User: How does a nanobody grip a surface that mixes many acidic side chains with hydrophobic patches and exposed backbone? The target is Regulator of ribonuclease activity B, possibly just one domain of it.

Target sequence: MKDQILLAQQDTQTIIEELLDDGSDPHALYLIEHHISSENFDNLEKVAVEAYKLGYEATDPDEDVDDAGNVVIGFDIVSEVPLDAELINAQIAQIITLTEQFGVNYDGWGTYYEDGSDELYDENQETETIH

Starting nanobody: QVQLVESGGGLVQAGGSLRLSCAASGLTFRNRIMGWFRQAPGKEREFVAAITSDGSTNYADSVKGRFTISRDNSKNTQYLQMNSLKPEDTAVYYCAADPRVGGSSFFRFDYWGQGTQVTVSS

Backbone model:
């Protein structure tokens, strides 16, 4: 667990610098998406409940089938925050702690380039996902 | 404006090789997950290969050992080397990208190219 948190945190500052080098707005709020997954939906729900208490939201679950034919369910634990490495790293530690407590996978985090456009996530958007 | 453009498709005999390229504009590949999908006539689009920001690769079972995905960040281009081609590999091949920046093992391909036709004759 402790090693997993440190590994997940090690690249945050570099990712932020690369976003800014690509012209992303340093003063925008960023939708930070932490992806969690499990074959056991009940355990995912327990993480979502605890994350809600901490001020996060959760996206609708997706289903997929892994290479072994197992159904894998996942969703994002999300927040809108300033682009701040300490804040994001605190979220990483907090979410990984919950995923370890309830025995689900932490699949990492991502965010979106922000250049002043109003393009938001569209629920009708078709997406291909791979675990 | 993001644009992904595939090239390198064509007609090849079974057992032959092709290399597909995908060049991007409006999107830098360096920190993103890129991939290839294919769609044969009358079939659903299927995953072929992906490469992560750190260079790790994933392949569909049907292409493992025959196809190699790679990336050249200096040219903002990814490649799919296809060896030992079979008639079953005949499809339109699509370049795809995950628009997110980050270190996720969960791939979400929202950006797509127009496709390039690959036809493998027996």
């Amino acid at each position: 667990m402790k090693d997993q948190i440190l590994l997940a945190q090690q690249d945050t500052q570099t990712i932020i610098e690369e976003l800014l080098d690509d012209g992303s707005d340093p003063h925008a709020l960023y939708l930070i998406e932490h992806h969690i997954s499990s074959e056991n939906f009940d355990n995912l729900e327990k993480v979502a409940v605890e994350a809600y208490k901490l001020g996060y939201e959760a996206t609708d679950p997706d289903e997929d089938v892994d290479d072994a034919g197992n159904v894998v369910i996942g969703f994002d634990i999300v927040s809108e925050v300033p682009l701040d490495a300490e804040l994001i790293n605190a979220q990483i530690a907090q979410i990984i702690t919950l995923t370890e407590q309830f025995g689900v996978n932490y699949d990492g985090w991502g965010t979106y380039y922000e250049d002043g456009s109003d393009e938001l996530y569209d629920e009708n958007q078709e997406t291909e996902t791979i675990h | 404006q993001v644009q992904l453009v595939e090239s390198g498709g064509g007609l090849v005999q079974a057992g032959g090789s092709l290399r597909l390229s995908c060049a991007a504009s409006g999107l830098t590949f360096r920190n993103r997950i890129m991939g290839w999908f294919r769609q044969a006539p009358g079939k659903e689009r299927e995953f072929v290969a992906a490469i992560t920001s750190d260079g790790s690769t994933n392949y569909a079972d049907s292409v493992k050992g025959r196809f190699t995905i790679s990336r050249d960040n200096s040219k903002n281009t990814q490649y799919l080397q296809m060896n030992s081609l079979k008639p079953e590999d005949t499809a339109v091949y699509y370049c795809a990208a995950d628009p997110r920046v980050g270190g996720s093992s969960f791939f979400r391909f929202d950006y797509w190219g127009q496709g390039t036709q690959v036809t493998v004759s027996s």

Expert: Binding displaces water from those polar groups, so the nanobody has to offer them new partners while fitting the shape of the site. The outcomes here are computed from predicted interfaces, and none has been measured. Numbering runs sequentially along each chain, with no antibody scheme. Each round is compared with the parent sequence, the best design up to that point.

User: Round one puts valine in place of Met34 in the binder's CDR1 and arginine in place of Gly102 in CDR3. Met34 has no steady contact, and Gly102 grazes target Ile15, Trp109 and Gly110. What happens?

Expert: Predicted affinity falls, and no reliable pose emerges. Position 102 may have little room for a side chain, though the substitutions are not tested separately.

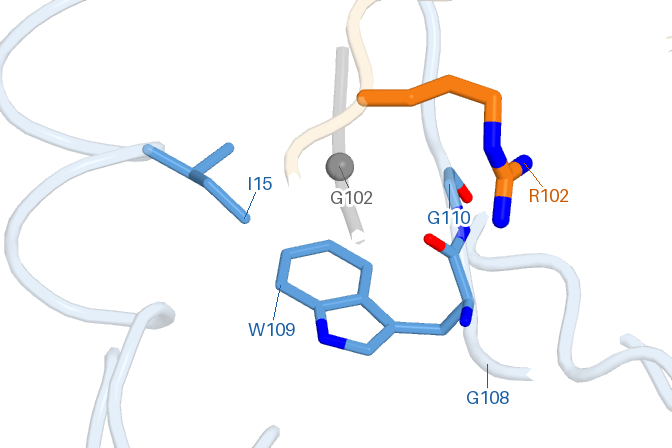
Arginine in place of Gly102 near target Ile15, Trp109 and Gly110, with the old side chain gray, the new one orange and target residues blue. Throughout, dashed lines are the polar contacts of just the one model drawn; only those that persist from model to model count as bonds in the text.

User: What about serine in place of Arg32, serine in place of Arg100 and aspartate in place of Gly102? Arg32 brushes target Tyr113, while Arg100 forms a salt bridge with target Glu33 and rests on Tyr112.

Expert: Predicted affinity falls sharply, and the binder's placement is uncertain. Removing positive charges and adding a negative one probably suits this acidic surface poorly.

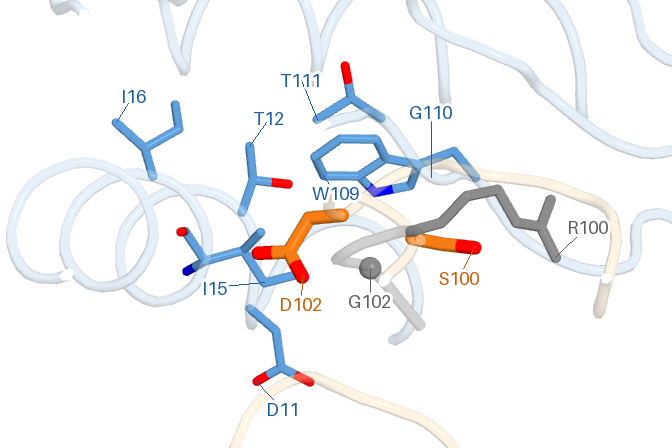
Serine in place of Arg100 and aspartate in place of Gly102, overlaid on the parent's pose near target Ile15, Trp109 and Thr111.

User: Next come methionine in place of Arg30 and phenylalanine in place of Arg108. Arg30 pairs with target Asp22. Arg108 pairs with target Glu33 and Asp76, hydrogen-bonds to Tyr112 and touches Thr127.

Expert: This is predicted to diminish binding. The new contacts cannot be read with confidence, but neither neutral side chain could supply those salt bridges.

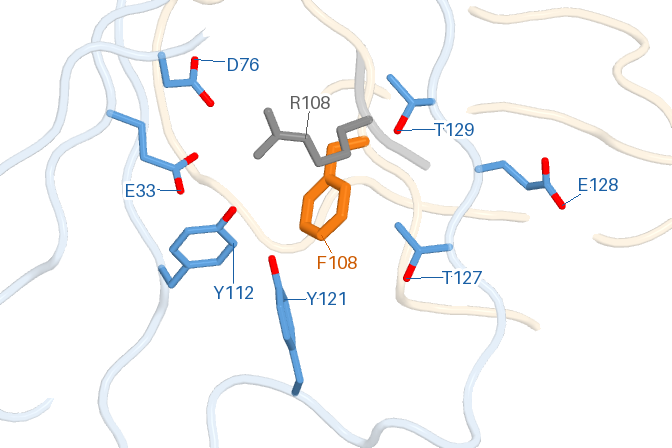
Phenylalanine in place of Arg108 near target Glu33, Asp76 and Tyr112.

User: And lysine in place of Arg30, lysine in place of Ser104 and serine in place of Phe106? Ser104 hydrogen-bonds to the backbone of target Asp107, and Phe106 lies against target His35, Thr129 and His131.

Expert: The modelled interface deteriorates, with no dependable pose. The added positive charge may not make up for losing an aromatic ring and a small hydrogen-bonding group.

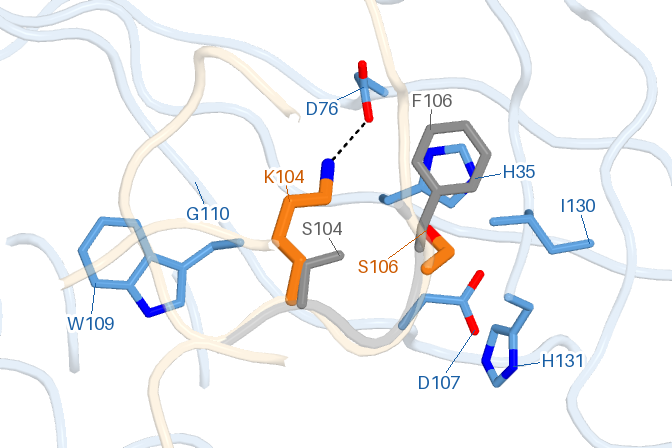
Serine in place of Phe106 and lysine in place of Ser104 near target His35, Asp107 and His131.

User: Round five has isoleucine in place of Pro99, which rests on target Tyr112, and alanine in place of Phe106, the ring beside the target's histidines.

Expert: Predicted affinity falls, and the binding geometry is unresolved. Alanine could leave the ring's space empty, and losing proline could loosen CDR3.

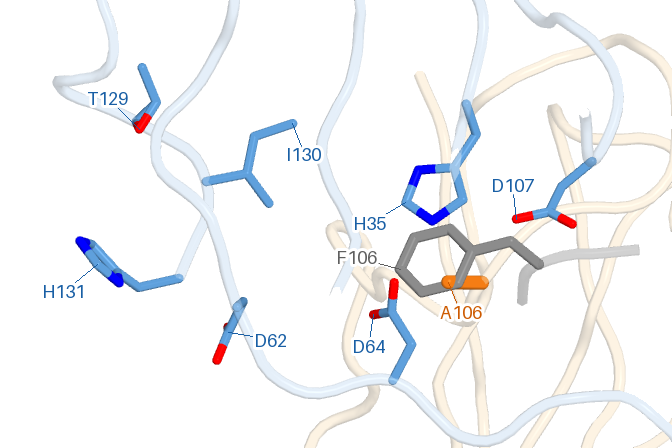
Alanine in place of Phe106 near target His35, Thr129 and His131.

User: What follows from phenylalanine in place of Arg100, the partner of target Glu33, and methionine in place of Phe107? Phe107 covers target Ile130 and shares a backbone hydrogen bond with it.

Expert: The pair is predicted to diminish binding and yields no trustworthy pose. The salt bridge cannot survive, and flexible methionine may cover Ile130 less well than a ring.

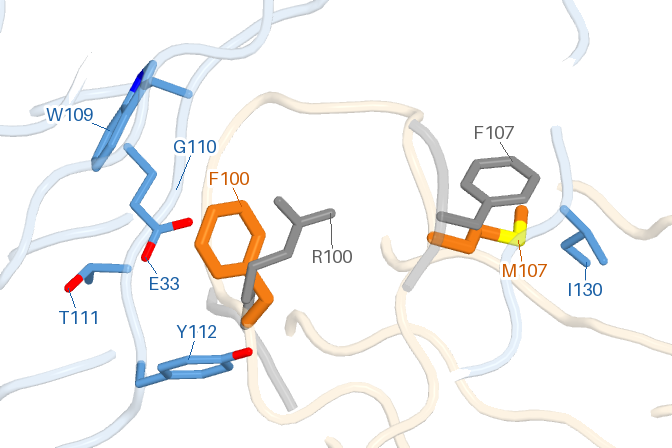
Phenylalanine in place of Arg100 and methionine in place of Phe107 near target Glu33, Tyr112 and Ile130.

User: Now take glutamate in place of Val101, threonine in place of Ser105 and asparagine in place of Phe107. Their backbones bond to target Thr111, Asp107 and Ile130 respectively, and Val101 also touches target Leu19.

Expert: The modelled interface deteriorates, and its arrangement is in doubt. Polar groups facing the target's leucine and isoleucine are a plausible cost.

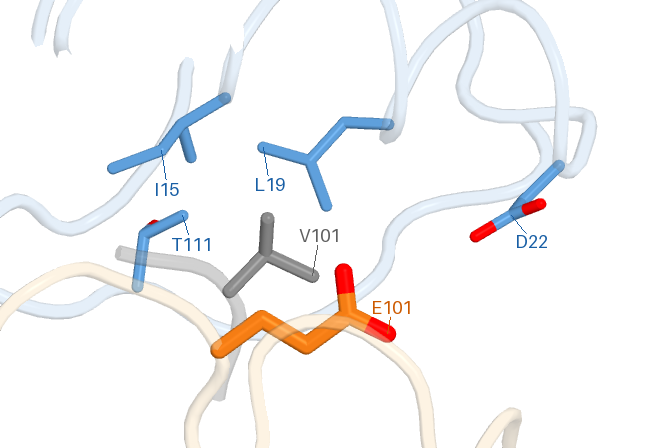
Glutamate in place of Val101 near target Ile15, Leu19 and Asp22.

User: Round eight brings histidine in place of Asn31, which touches target Glu18, and arginine in place of Gly103, whose backbone bonds to target Trp109.

Expert: Predicted affinity rises sharply, and this becomes the parent sequence. Arg103 keeps the backbone bond and reaches a target helix, forming a salt bridge with Asp11, hydrogen-bonding to the Leu7 backbone and lying along Leu7, Ala8 and Gln10. His31 adds a hydrogen bond to Glu18. The arginine's reach and charge offer an appealing explanation, but either substitution may contribute.

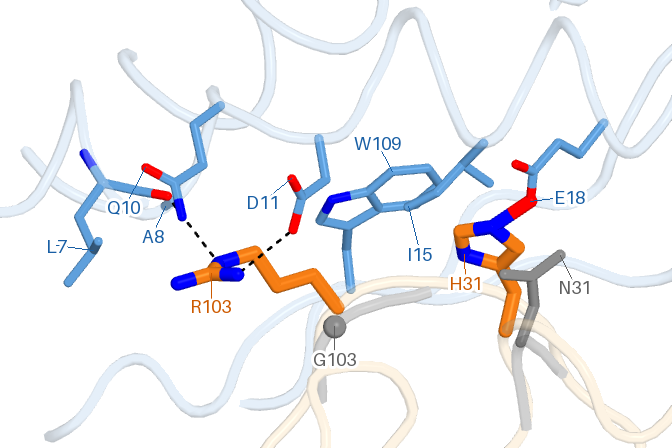
Arginine in place of Gly103 and histidine in place of Asn31 near target Leu7, Asp11, Glu18 and Trp109.

User: What about tyrosine in place of Gly102, threonine in place of Ser104 and tryptophan in place of Phe107? Gly102 still only skims the target, Ser104 contacts target Asp107 and Gly108, and Phe107 covers Ile130.

Expert: The modelled interface deteriorates badly. Tyr102 meets target Ile15, but Thr104 loses the hydrogen bond and Trp107 has no steady partner. The binder's Arg103 also loses its bond to Leu7. Added bulk probably unseats the loop.

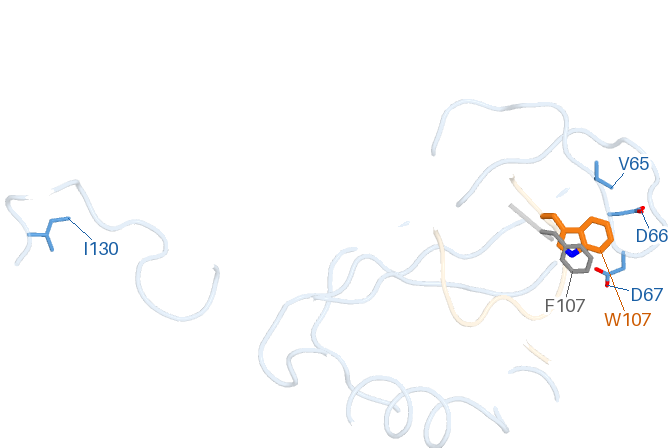
Tryptophan in place of Phe107 near target Val65, Asp66, Asp67 and Ile130.

User: Next are tyrosine in place of Arg100, serine in place of Phe106 and histidine in place of Arg108. Both arginines pair with target Glu33, Arg108 also with Asp76, and Phe106 sits against His35, Thr129 and His131.

Expert: Predicted affinity falls steeply. Tyr100 hydrogen-bonds to target Glu33, His35 and the Gly110 backbone, and His108 to Thr129, while Ser106 loses steady contact. The new bonds apparently cannot repay the lost salt bridges and aromatic packing.

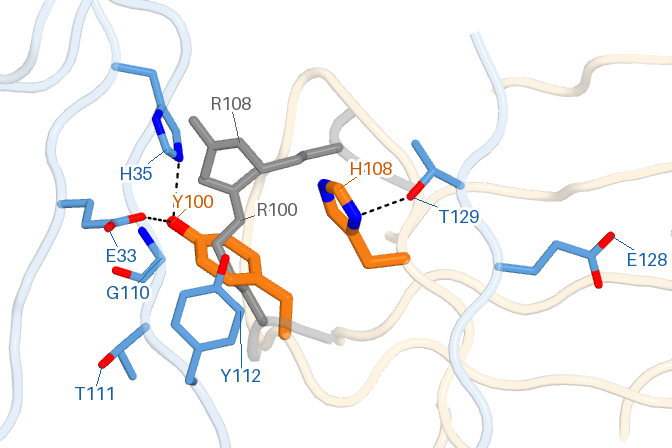
Tyrosine in place of Arg100 and histidine in place of Arg108 near target Glu33, His35 and Thr129.

User: And serine in place of Arg30, tyrosine in place of Arg32 and leucine in place of Phe106? Arg30 now pairs with target Glu18 and Asp22, while Arg32 and Phe106 have their original contacts.

Expert: These are predicted to diminish binding. The pose shifts, bringing Leu106 against target Asp64, Asp66, Val72 and Asp107. Ser30 only grazes Asp22, Tyr32 has no steady contact, and the binder's framework Arg45 loses its salt bridge to target Glu128. Arg30 and Phe106 may help hold the binder's orientation.

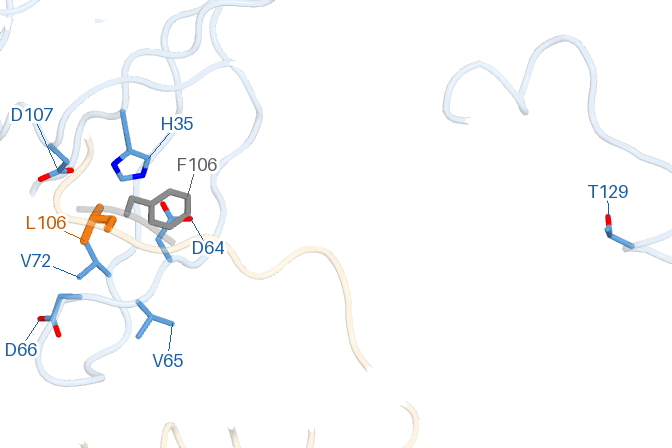
Leucine in place of Phe106 near target His35, Asp64, Asp66 and Val72.

User: Round twelve has tyrosine in place of His31, which bonds to target Glu18, and tryptophan in place of Arg103, the partner of target Asp11.

Expert: Predicted affinity falls. Tyr31 touches Glu18 without hydrogen-bonding. Trp103 lies against target Leu7, Ala8, Gly108 and Trp109 and keeps the backbone bond, but the salt bridge is gone. Packing alone seems a poor replacement for the polar contacts.

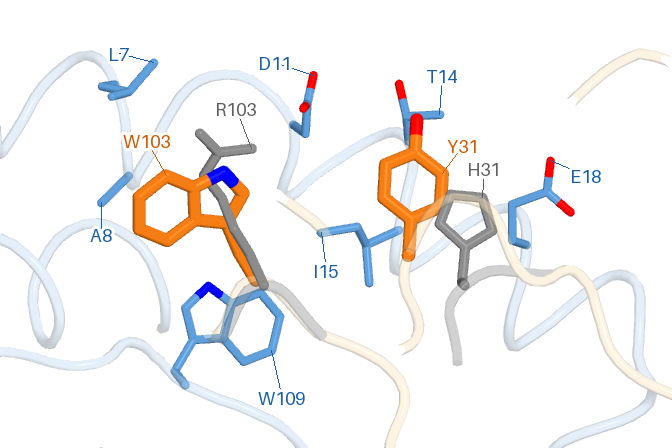
Tryptophan in place of Arg103 and tyrosine in place of His31 near target Leu7, Asp11, Glu18 and Trp109.

User: What of tryptophan in place of Arg30, serine in place of Gly102 and proline in place of Ser105? Arg30 holds target Glu18 and Asp22, Gly102 makes only glancing contact, and Ser105 hydrogen-bonds to the backbone of target Asp107.

Expert: The set is predicted to diminish binding greatly. Trp30 finds no steady partner, and Ser102 merely brushes the target. Pro105 touches Asp107 but has neither a backbone NH nor a hydroxyl to donate, which probably compounds the loss of Arg30's salt bridges.

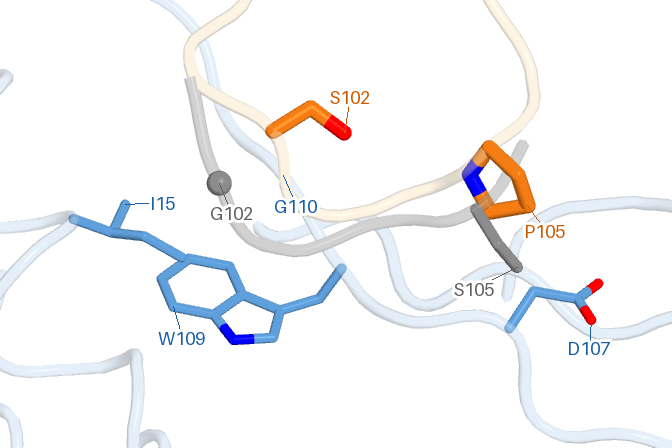
Proline in place of Ser105 and serine in place of Gly102 near target Ile15, Asp107 and Trp109.

User: Then come asparagine in place of His31, the partner of target Glu18, and alanine in place of Asp110, which touches target Tyr121 and hydrogen-bonds to Thr127.

Expert: The modelled interface improves, and both substitutions enter the parent sequence. Asn31 bonds to Glu18 and touches target Ile15, so histidine appears dispensable. Ala110 stays against Tyr121, and its backbone bonds to target Gln125. Removing a negative charge near an acidic loop may help, though that effect is not isolated.

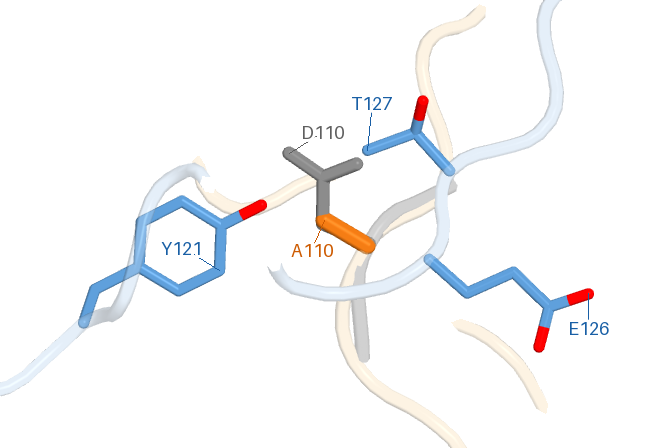
Alanine in place of Asp110 near target Tyr121, Glu126 and Thr127.

User: How about histidine in place of Asn31, threonine in place of Ser56 and alanine in place of Arg103? Asn31 contacts target Ile15 and Glu18, Ser56 in CDR2 has no steady contact, and Arg103 pairs with target Asp11.

Expert: Predicted affinity falls a long way. His31 keeps the asparagine's partners, and Thr56 stays clear of the target. Ala103 retains only the backbone bond to target Trp109, and the binder's Arg30 loses its salt bridge to Asp22. Since histidine is tolerated in an earlier parent, losing Arg103 is the likeliest cause.

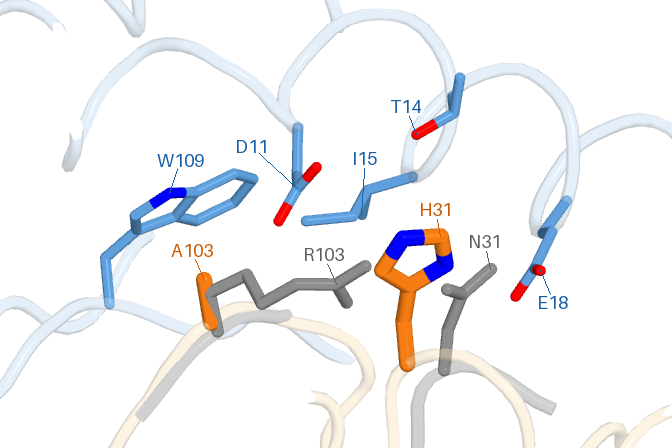
Alanine in place of Arg103 and histidine in place of Asn31 near target Asp11, Glu18 and Trp109.

User: Round sixteen puts alanine in place of Ile33, valine in place of Met34 and glutamate in place of Asn58. Only Asn58 reaches the target, brushing Asp67.

Expert: The combination is predicted to boost binding and is carried forward. Glu58 just grazes target Ile130, and the other two remain out of steady contact, so the contacts do not explain the gain. Valine's acceptance here does cast more suspicion on Arg102 in round one.

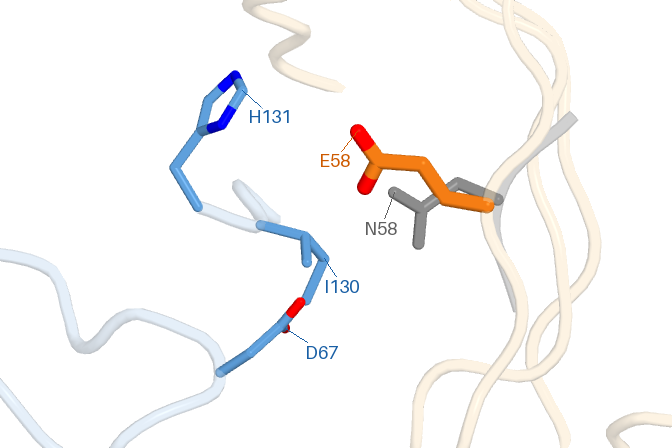
Glutamate in place of Asn58 near target Asp67, Ile130 and His131.

User: And valine in place of Thr28, which hydrogen-bonds to target Asp22, with glutamate in place of Ser104, which bonds to the backbone of target Asp107?

Expert: The modelled interface deteriorates. Val28 still touches Asp22, and Glu104 lies against target Gly108 and Trp109, but both hydrogen bonds disappear. The small hydroxyl groups seem to suit these spots better.

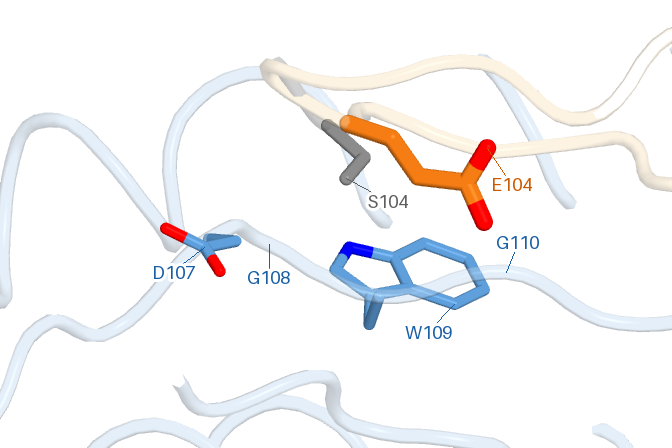
Glutamate in place of Ser104 near target Asp107, Gly108 and Trp109.

User: Which design is best overall, and what does this target want?

Expert: The parent sequence from round sixteen has a confidently modelled interface and far higher predicted affinity than the start. It differs from the start by carrying Ala33, Val34, Glu58, Arg103 and Ala110.

Best design: QVQLVESGGGLVQAGGSLRLSCAASGLTFRNRAVGWFRQAPGKEREFVAAITSDGSTEYADSVKGRFTISRDNSKNTQYLQMNSLKPEDTAVYYCAADPRVGRSSFFRFAYWGQGTQVTVSS

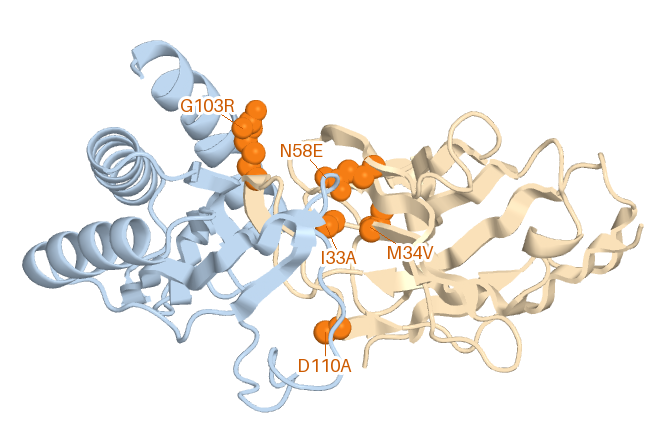
The whole final complex, with the target pale blue, the binder pale orange and side chains that differ from the start as orange spheres.

The predictions favor binder arginines facing the target's acids: Arg30 with Glu18 and Asp22, Arg100 with Glu33, Arg103 with Asp11, and Arg108 with Asp76. They favor phenylalanine at binder position 106, against target His35, Thr129 and His131, and at 107, against Ile130. The binder's Thr28, Asn31, Ser104 and Ser105 supply compact hydrogen-bonding groups, while the CDR3 backbone pairs with target Asp107, Trp109, Thr111 and Glu128. Binder framework residues Phe37, Arg45, Phe47 and Trp112, never varied here, hold the target's tail, and neutral alanine suits binder position 110.

Because substitutions always come in groups, each preference is an inference. The predictions argue against replacing the binder's paired arginines or its two phenylalanines at 106 and 107, adding a side chain at Gly102, enlarging Ser104, or putting proline at 105.